# Fitting a nanobody to a bacterial BFN domain protein

The surface this nanobody covered on its target, a bacterial BFN domain-containing protein, had three parts: an exposed strand, a neighboring helix, and an aromatic-rich stretch near the C-terminus. All structures and outcomes here were predicted by computer, and none was measured in an experiment.

Target: MYIQMKVAGLTLDSSSNTPVLLLRDEAEKHLVPIWIGIVEASAIATELEKIPIARPMTHDLIKSVVVALGATVERVEVTDLRDNTYYAAIHMRTAQGVHVIDARPSDAIALALRAGANIFVEERVIEKSTRGGESPHSGSSDKDKWTEFLESLDPEDFGKYKM

Starting nanobody: QVQLVESGGGVVQAGGSLRLSCAASGSTFSINAMAWYRQAPGNVRRLVAAIFVLDDRTNYEDSVRGRFTISRDNAENTVSLQMNSLKPEDTAIYYCNVERNNFNLGKKVNSWGQGTQVTVSS

Computed backbone of the complex, before any changes:
């Protein structure tokens, strides 16, 4: 029913300029792309890169509250994909038992990374993502998208541009 | 930051083959695309081939289509360029390129290797 997955990366859908969270199983047989917002992408990137921050951000605060209340993030699940919307659940253990909290996948995963919790994806979500993960693009050719993407190179990263 | 190490260049006779490799290390989780460029003497650096991380879609310069194959290894963060049926016109310095996002600053960042020489003799 559920497959354990890891965050494989955080990339960009160049056709929409939308961040894409990539999940992959240990066998590397499945890839689940999840389109997320820029704020949530920043939260995930911060934890993946271990970027030092001066003050706790929202997802750091959520983890701190969970710990202060004596709870544990047991696991997170991506539970469903309906009408291009992904659904997730946070399984939180307290002294009273396990509580299942509805969440966006981006927020659930941002919390899971901070808490060291495993990430699971329902098999039907994987199947829908594989078929529905075909390009959402319109009539632009692959060459046109490629050219636009690379022509946006930042000269500062390259030094003097002539190269 | 991302550091790139290229290998596999050298001297080969026309019709021969070479395989270039580029290993990325550092902040590699946010890579959007990996690519190879080349620069012949007296010319500007030009795109040869690219591969997108999202869907492994590839694109090639017309002059190398069918002869060169770009591929990547997710586990190793490595991009390779298999170059077959090499021609003297393929002689150039080949550069590895990686484009990634800095989602905290909302900007794209490009990293380049130092280049590896490919020389195709007649």
């Amino acid at each position: 029913m559920y497959i354990q997955m890891k965050v494989a990366g955080l990339t960009l859908d160049s056709s929409s300029n939308t961040p894409v969270l990539l999940l992959r199983d240990e066998a590397e047989k499945h890839l689940v792309p999840i389109w997320i917002g820029i704020v949530e992408a920043s939260a995930i990137a911060t934890e993946l890169e271990k970027i030092p921050i001066a003050r706790p951000m929202t997802h750091d605060l959520i983890k701190s509250v969970v710990v202060a209340l004596g709870a544990t993030v047991e696991r997170v699940e991506v539970t469903d994909l309906r009408d291009n919307t992904y659904y997730a659940a946070i399984h939180m253990r307290t002294a009273q038992g396990v509580h299942v909290i509805d969440a966006r996948p981006s927020d659930a995963i941002a919390l899971a990374l901070r808490a060291g919790a495993n990430i699971f994806v329902e098999e039907r979500v994987i199947e829908k993502s594989t078929r529905g993960g075909e390009s959402p693009h319109s009539g632009s050719s692959d060459k046109d998208k490629w050219t636009e993407f690379l022509e946006s190179l930042d000269p500062e990263d390259f030094g003097k541009y002539k190269m | 930051q991302v550091q790139l190490v290229e290998s596999g260049g050298g001297v080969v006779q026309a019709g021969g083959s070479l395989r270039l490799s580029c290993a990325a290390s550092g902040s590699t989780f946010s890579i959007n695309a990996m690519a190879w460029y080349r620069q012949a003497p007296g010319n500007v650096r030009r795109l040869v081939a690219a591969i997108f991380v999202l869907d492994d879609r590839t694109n090639y310069e017309d002059s190398v289509r069918g002869r060169f194959t770009i591929s990547r290894d997710n586990a190793e963060n490595t991009v390779s360029l298999q170059m077959n049926s090499l021609k003297p016109e393929d002689t150039a310095i080949y550069y590895c390129n990686v484009e990634r996002n800095n989602f905290n600053l909302g900007k794209k960042v490009n990293s380049w290797g130092q280049g590896t020489q490919v020389t195709v003799s007649s």

Residues are numbered sequentially along each chain, without an antibody numbering scheme. At the start, the binder's CDR1 lay along target Leu10 to Leu12, and CDR3 reached the helix around Ala41. CDR2 and the framework covered target Trp146, Phe149 and Phe158.

## CDR1 and CDR2 along the strand

The first mutant, F29Y with F52L, came out ahead in the prediction. Tyr29 kept the backbone hydrogen bond to target Leu10, traded packing on that residue for packing on Glu49, and gained a backbone bond to Glu49. The smaller Leu52 held target Phe149 but let go of Trp146. Either mutation could have supplied the gain, and both were carried into the current lead.

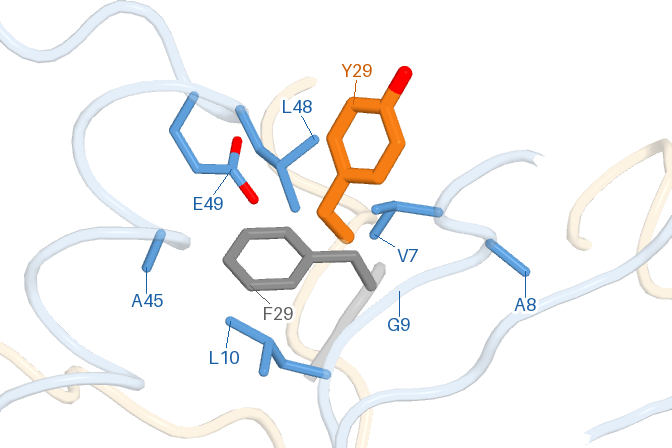
F29Y beside target Leu10, Leu48 and Glu49, with the old side chain gray, the new one orange and target residues blue. These views use one predicted model apiece and draw its polar contacts as dashes; only those that persist from model to model count as bonds in the text.

With S27T and N32L, predicted binding fell sharply, and the model could not place the binder reliably. Ser27 had only grazed target Glu49, whereas Asn32 had hydrogen-bonded to target Thr11 and the Leu12 backbone. A leucine side chain cannot make those bonds, though S27T may also have contributed.

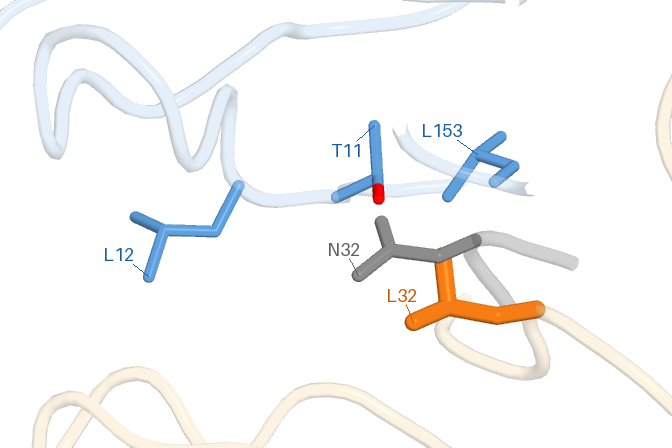
N32L with target Thr11, Leu12 and Leu153.

S27D with L54D also came out far behind in the prediction, again without a dependable pose. Leu54 had rested on target Thr11, Asp13 and Val20. Aspartate there would plausibly sacrifice hydrophobic contact and bring like charges together.

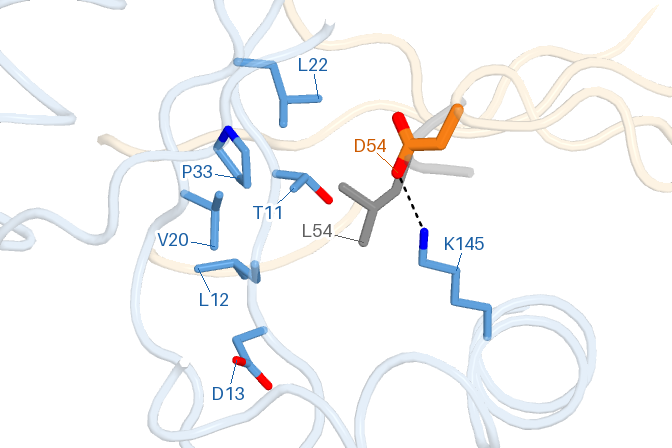
L54D among target Thr11, Asp13 and Val20.

Y29H with N32M was expected to hurt badly. His29 kept the tyrosine's contacts and added a hydrogen bond to target Glu49. Met32, however, merely packed on target Thr11 and Leu12, and binder Ile31 lost its backbone bond to Thr11. New polar contacts elsewhere apparently could not offset a looser hold on the strand.

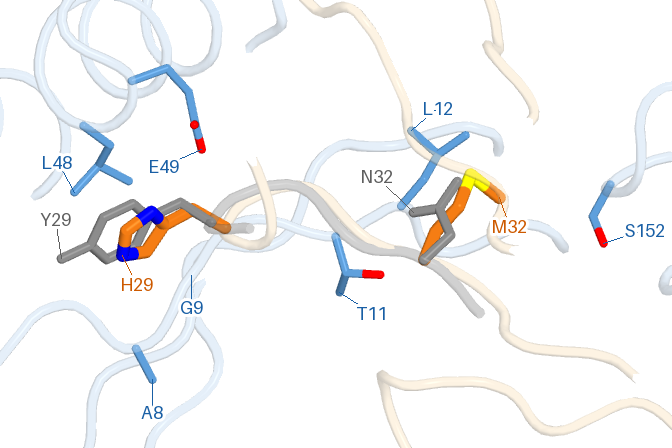
Y29H and N32M near target Thr11, Leu12, Leu48 and Glu49.

## CDR3 against the helix

Combining I31Y and F103M greatly reduced predicted binding. The pose shifted, and Tyr31 made no lasting contact, forfeiting the backbone bond to target Thr11. Phe103 had filled a largely hydrophobic patch between strand and helix. Flexible Met103 left target Ile38 and Ser42 for Thr11 and Leu12, suggesting that the ring had helped position the loop.

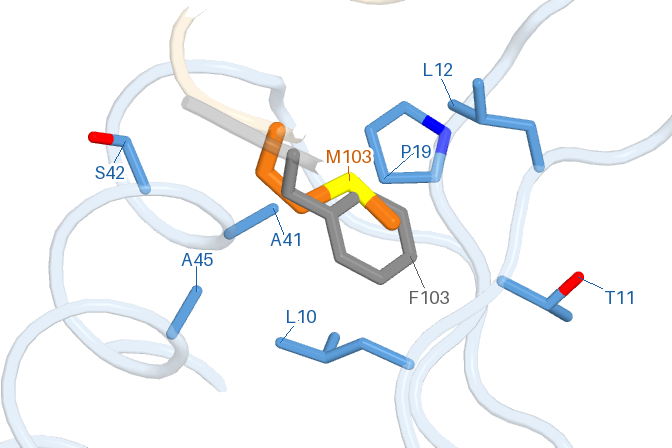
F103M with target Leu10, Pro19, Ala41 and Ala45.

The S27I and N104D mutant landed far behind the current lead in the prediction. Ile27 gained packing on target Glu49, while Asp104 kept the hydrogen bond to target Ser42 but lost the one to Thr46. Aspartate lacks asparagine's side-chain donor and adds a charge, although these modest contact changes did not explain so large a drop.

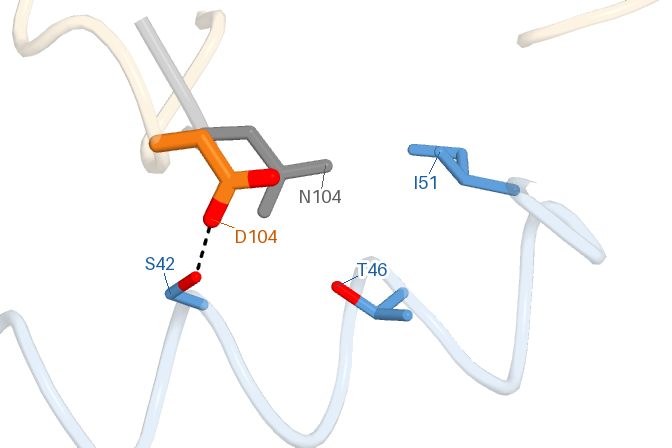
N104D beside target Ser42, Thr46 and Ile51.

Predicted binding was reduced by L52E with N104P. Glu52 exchanged target Phe149 for Trp146 and a hydrogen bond to Ser14, placing a charge against an aromatic surface. Pro104 only brushed the helix and lost the bonds to target Ser42 and Thr46. Either change could have been costly.

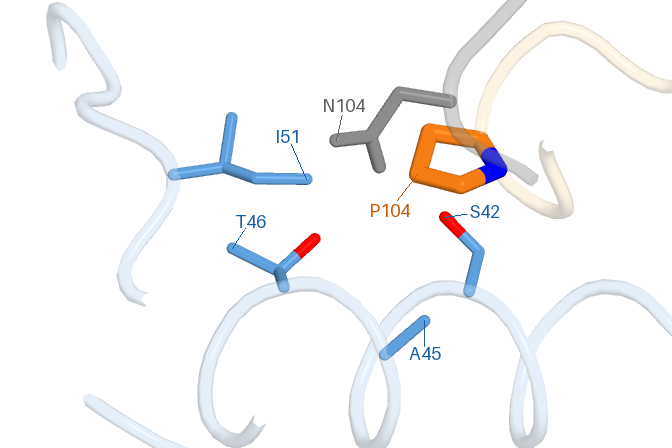
N104P with target Ser42, Ala45, Thr46 and Ile51.

## The reach of CDR2

Together, S30T, I31L and R57S improved predicted binding. Thr30 remained at the fringe, and Leu31 preserved the backbone bond to target Thr11. Arg57 had lacked a stable partner in the current lead, and Ser57 lay lightly against target Lys145 and Trp146. Binder Asp55 gained a salt bridge to Lys145, perhaps because a competing positive charge was gone, and binder Ala33 met target Phe149. All three mutations were kept, with the credit unresolved.

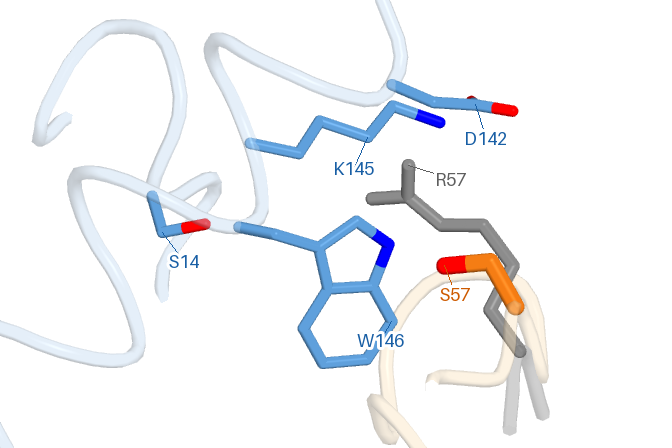
R57S near target Asp142, Lys145 and Trp146.

I51Q with L54Y came out behind in the prediction. Binder position 51 hardly met target Trp146 before or after. Tyr54 hydrogen-bonded to target Asp13 and reached Trp35, but lost Thr11. As with aspartate earlier, the result suggested that leucine fitted this spot better.

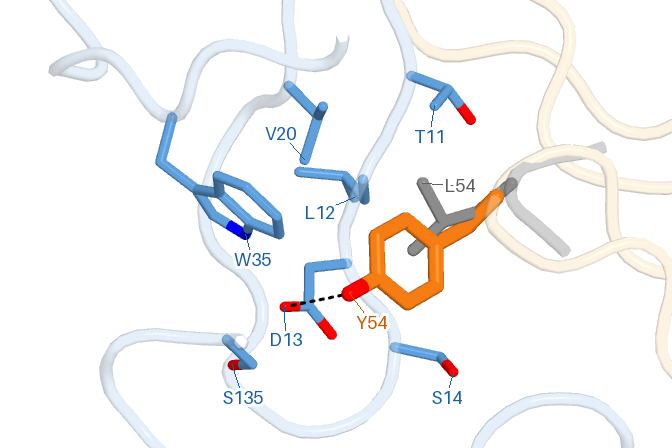
L54Y among target Thr11, Asp13, Val20 and Trp35.

## Where strand and helix meet

Y29W with F103Y came out ahead in the prediction. Trp29 kept its packing on target Ala8, Leu48 and Glu49 and its backbone bond to Leu10, and added a hydrogen bond to the Leu48 backbone. Tyr103 left target Leu10 and Pro19 and spread along Ile38, Ala41, Ser42 and Ala45. The larger aromatics seemed to suit the helix, and both joined the current lead. Binder Asn32 lost its hydrogen bonds here, so those were evidently dispensable in this setting.

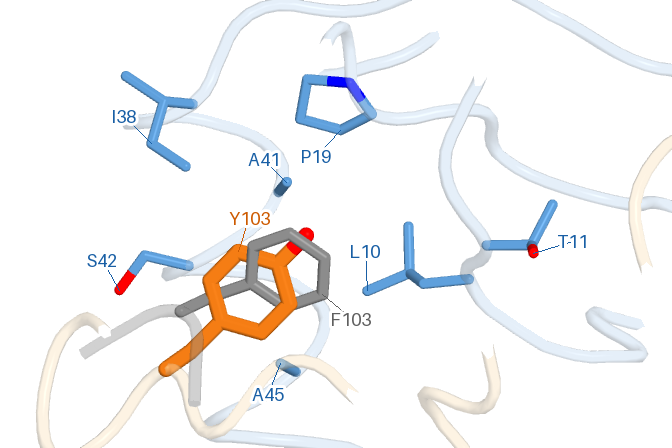
F103Y with target Ile38, Ala41, Ser42 and Ala45.

T30S, V53D and T58I together were expected to hurt severely, and no trustworthy pose emerged. Thr30 had packed on target Leu10 and Val53 on Thr11, while Thr58 had only skimmed Trp146. Serine had been tolerated at position 30 earlier, making a charge in place of Val53 a likelier, though unproven, cause.

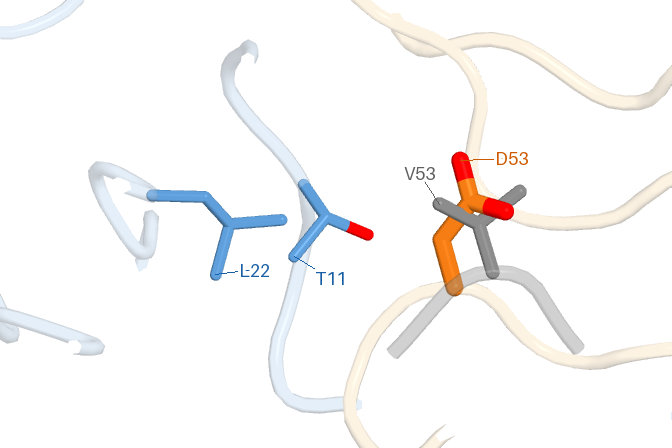
V53D beside target Thr11 and Leu22.

Predicted binding was essentially unchanged by L31R, N104S and N110A, so the current lead stayed. Arg31 kept the backbone bond to target Thr11 and added one to Leu10, consistent with this position working through its main chain. Ser104 loosened its contact with target Ile51, while Ala110 picked up target Phe158 as binder Arg45 lost it.

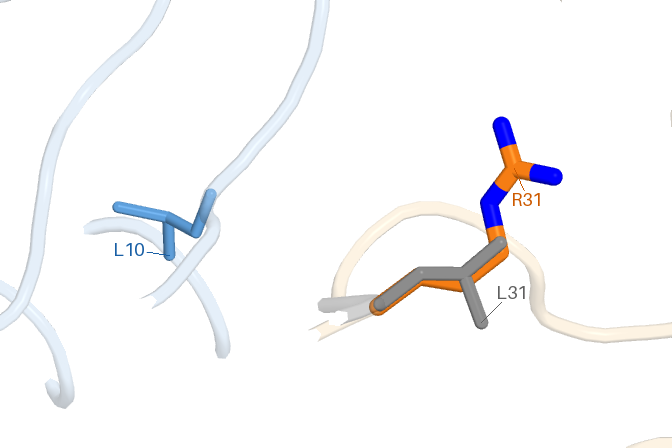
L31R next to target Leu10.

## The aromatic contacts on both sides

A33R, T58V and Y103L brought a steep fall in predicted binding. Arg33 still packed on target Phe149 but brought bulk and charge, and binder Glu99 lost its hydrogen bond to target Ser152. Val58 remained peripheral. Leu103 kept target Ala41 and Ser42 but lost Ile38 and Ala45, again hinting that this patch needed a ring.

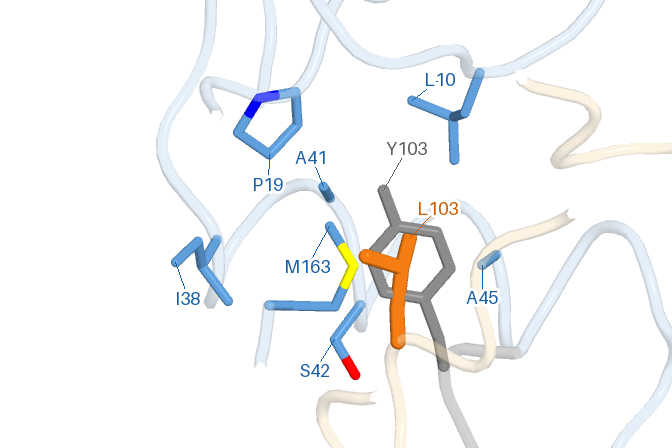
Y103L with target Ile38, Ala41, Ser42 and Ala45.

The W29Y, N32S and Y103D mutant trailed far behind in the prediction and had no reliable pose. Tyrosine had served at position 29 before, and serine shortened a side chain that had packed on target Leu12. The likeliest problem was Asp103, a small charged residue where a ring had covered a mostly nonpolar helix face.

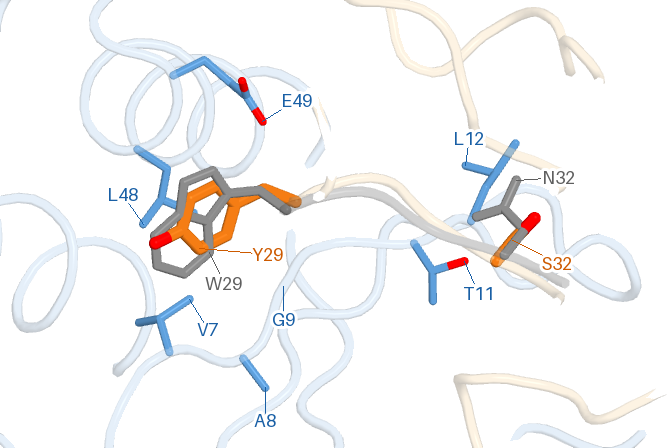
W29Y and N32S near target Ala8, Leu12, Leu48 and Glu49.

T58V with N59S made no appreciable difference to predicted binding, and neither was kept. Val58 still only grazed target Trp146, and Ser59 packed on it as asparagine had. This suggested that T58V had contributed little to the earlier drop alongside A33R and Y103L.

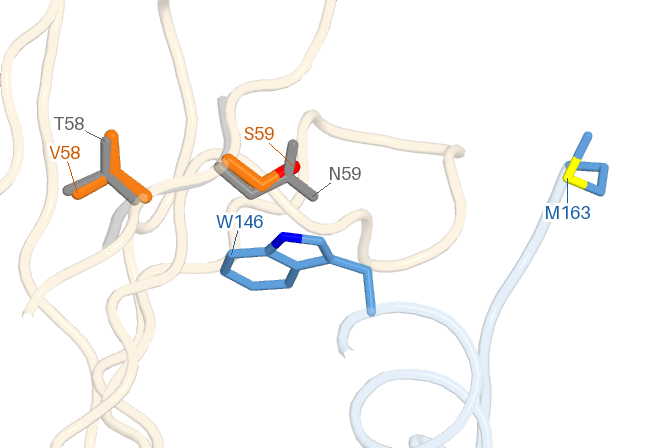
T58V and N59S with target Trp146 and Met163.

## What this target wants

The best design carried F29W, S30T, I31L, F52L, R57S and F103Y. It came out far ahead of the starting nanobody in the prediction, with a confidently modelled interface.

Final nanobody: QVQLVESGGGVVQAGGSLRLSCAASGSTWTLNAMAWYRQAPGNVRRLVAAILVLDDSTNYEDSVRGRFTISRDNAENTVSLQMNSLKPEDTAIYYCNVERNNYNLGKKVNSWGQGTQVTVSS

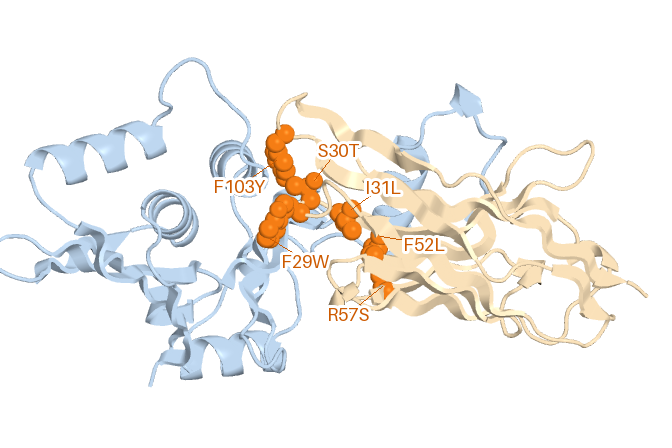
The final complex, with the target pale blue, the binder pale orange and side chains that differ from the start as orange spheres.

The predictions favored large aromatics at binder positions 29 and 103: tryptophan against target Ala8, Leu48 and Glu49, and tyrosine along the helix from Ile38 to Ala45. They also favored backbone bonds from binder positions 29 and 31 to target Leu10 and Thr11, with Val53 and Leu54 packing on the strand. Compact, nonpolar Ala33, Ala50 and Leu52 suited the target's Trp146 and Phe149 surface, while Asp55 and Ser57 gave target Lys145 polar partners. Binder positions 59 and 110 appeared more tolerant.

The predictions argued against acidic residues at binder positions 52 to 54, arginine at 33, and losing the ring at 103. Every mutant that replaced Ser27 or Asn32 also fell far behind. Because mutations always came in groups, these preferences remained inferences about any single position.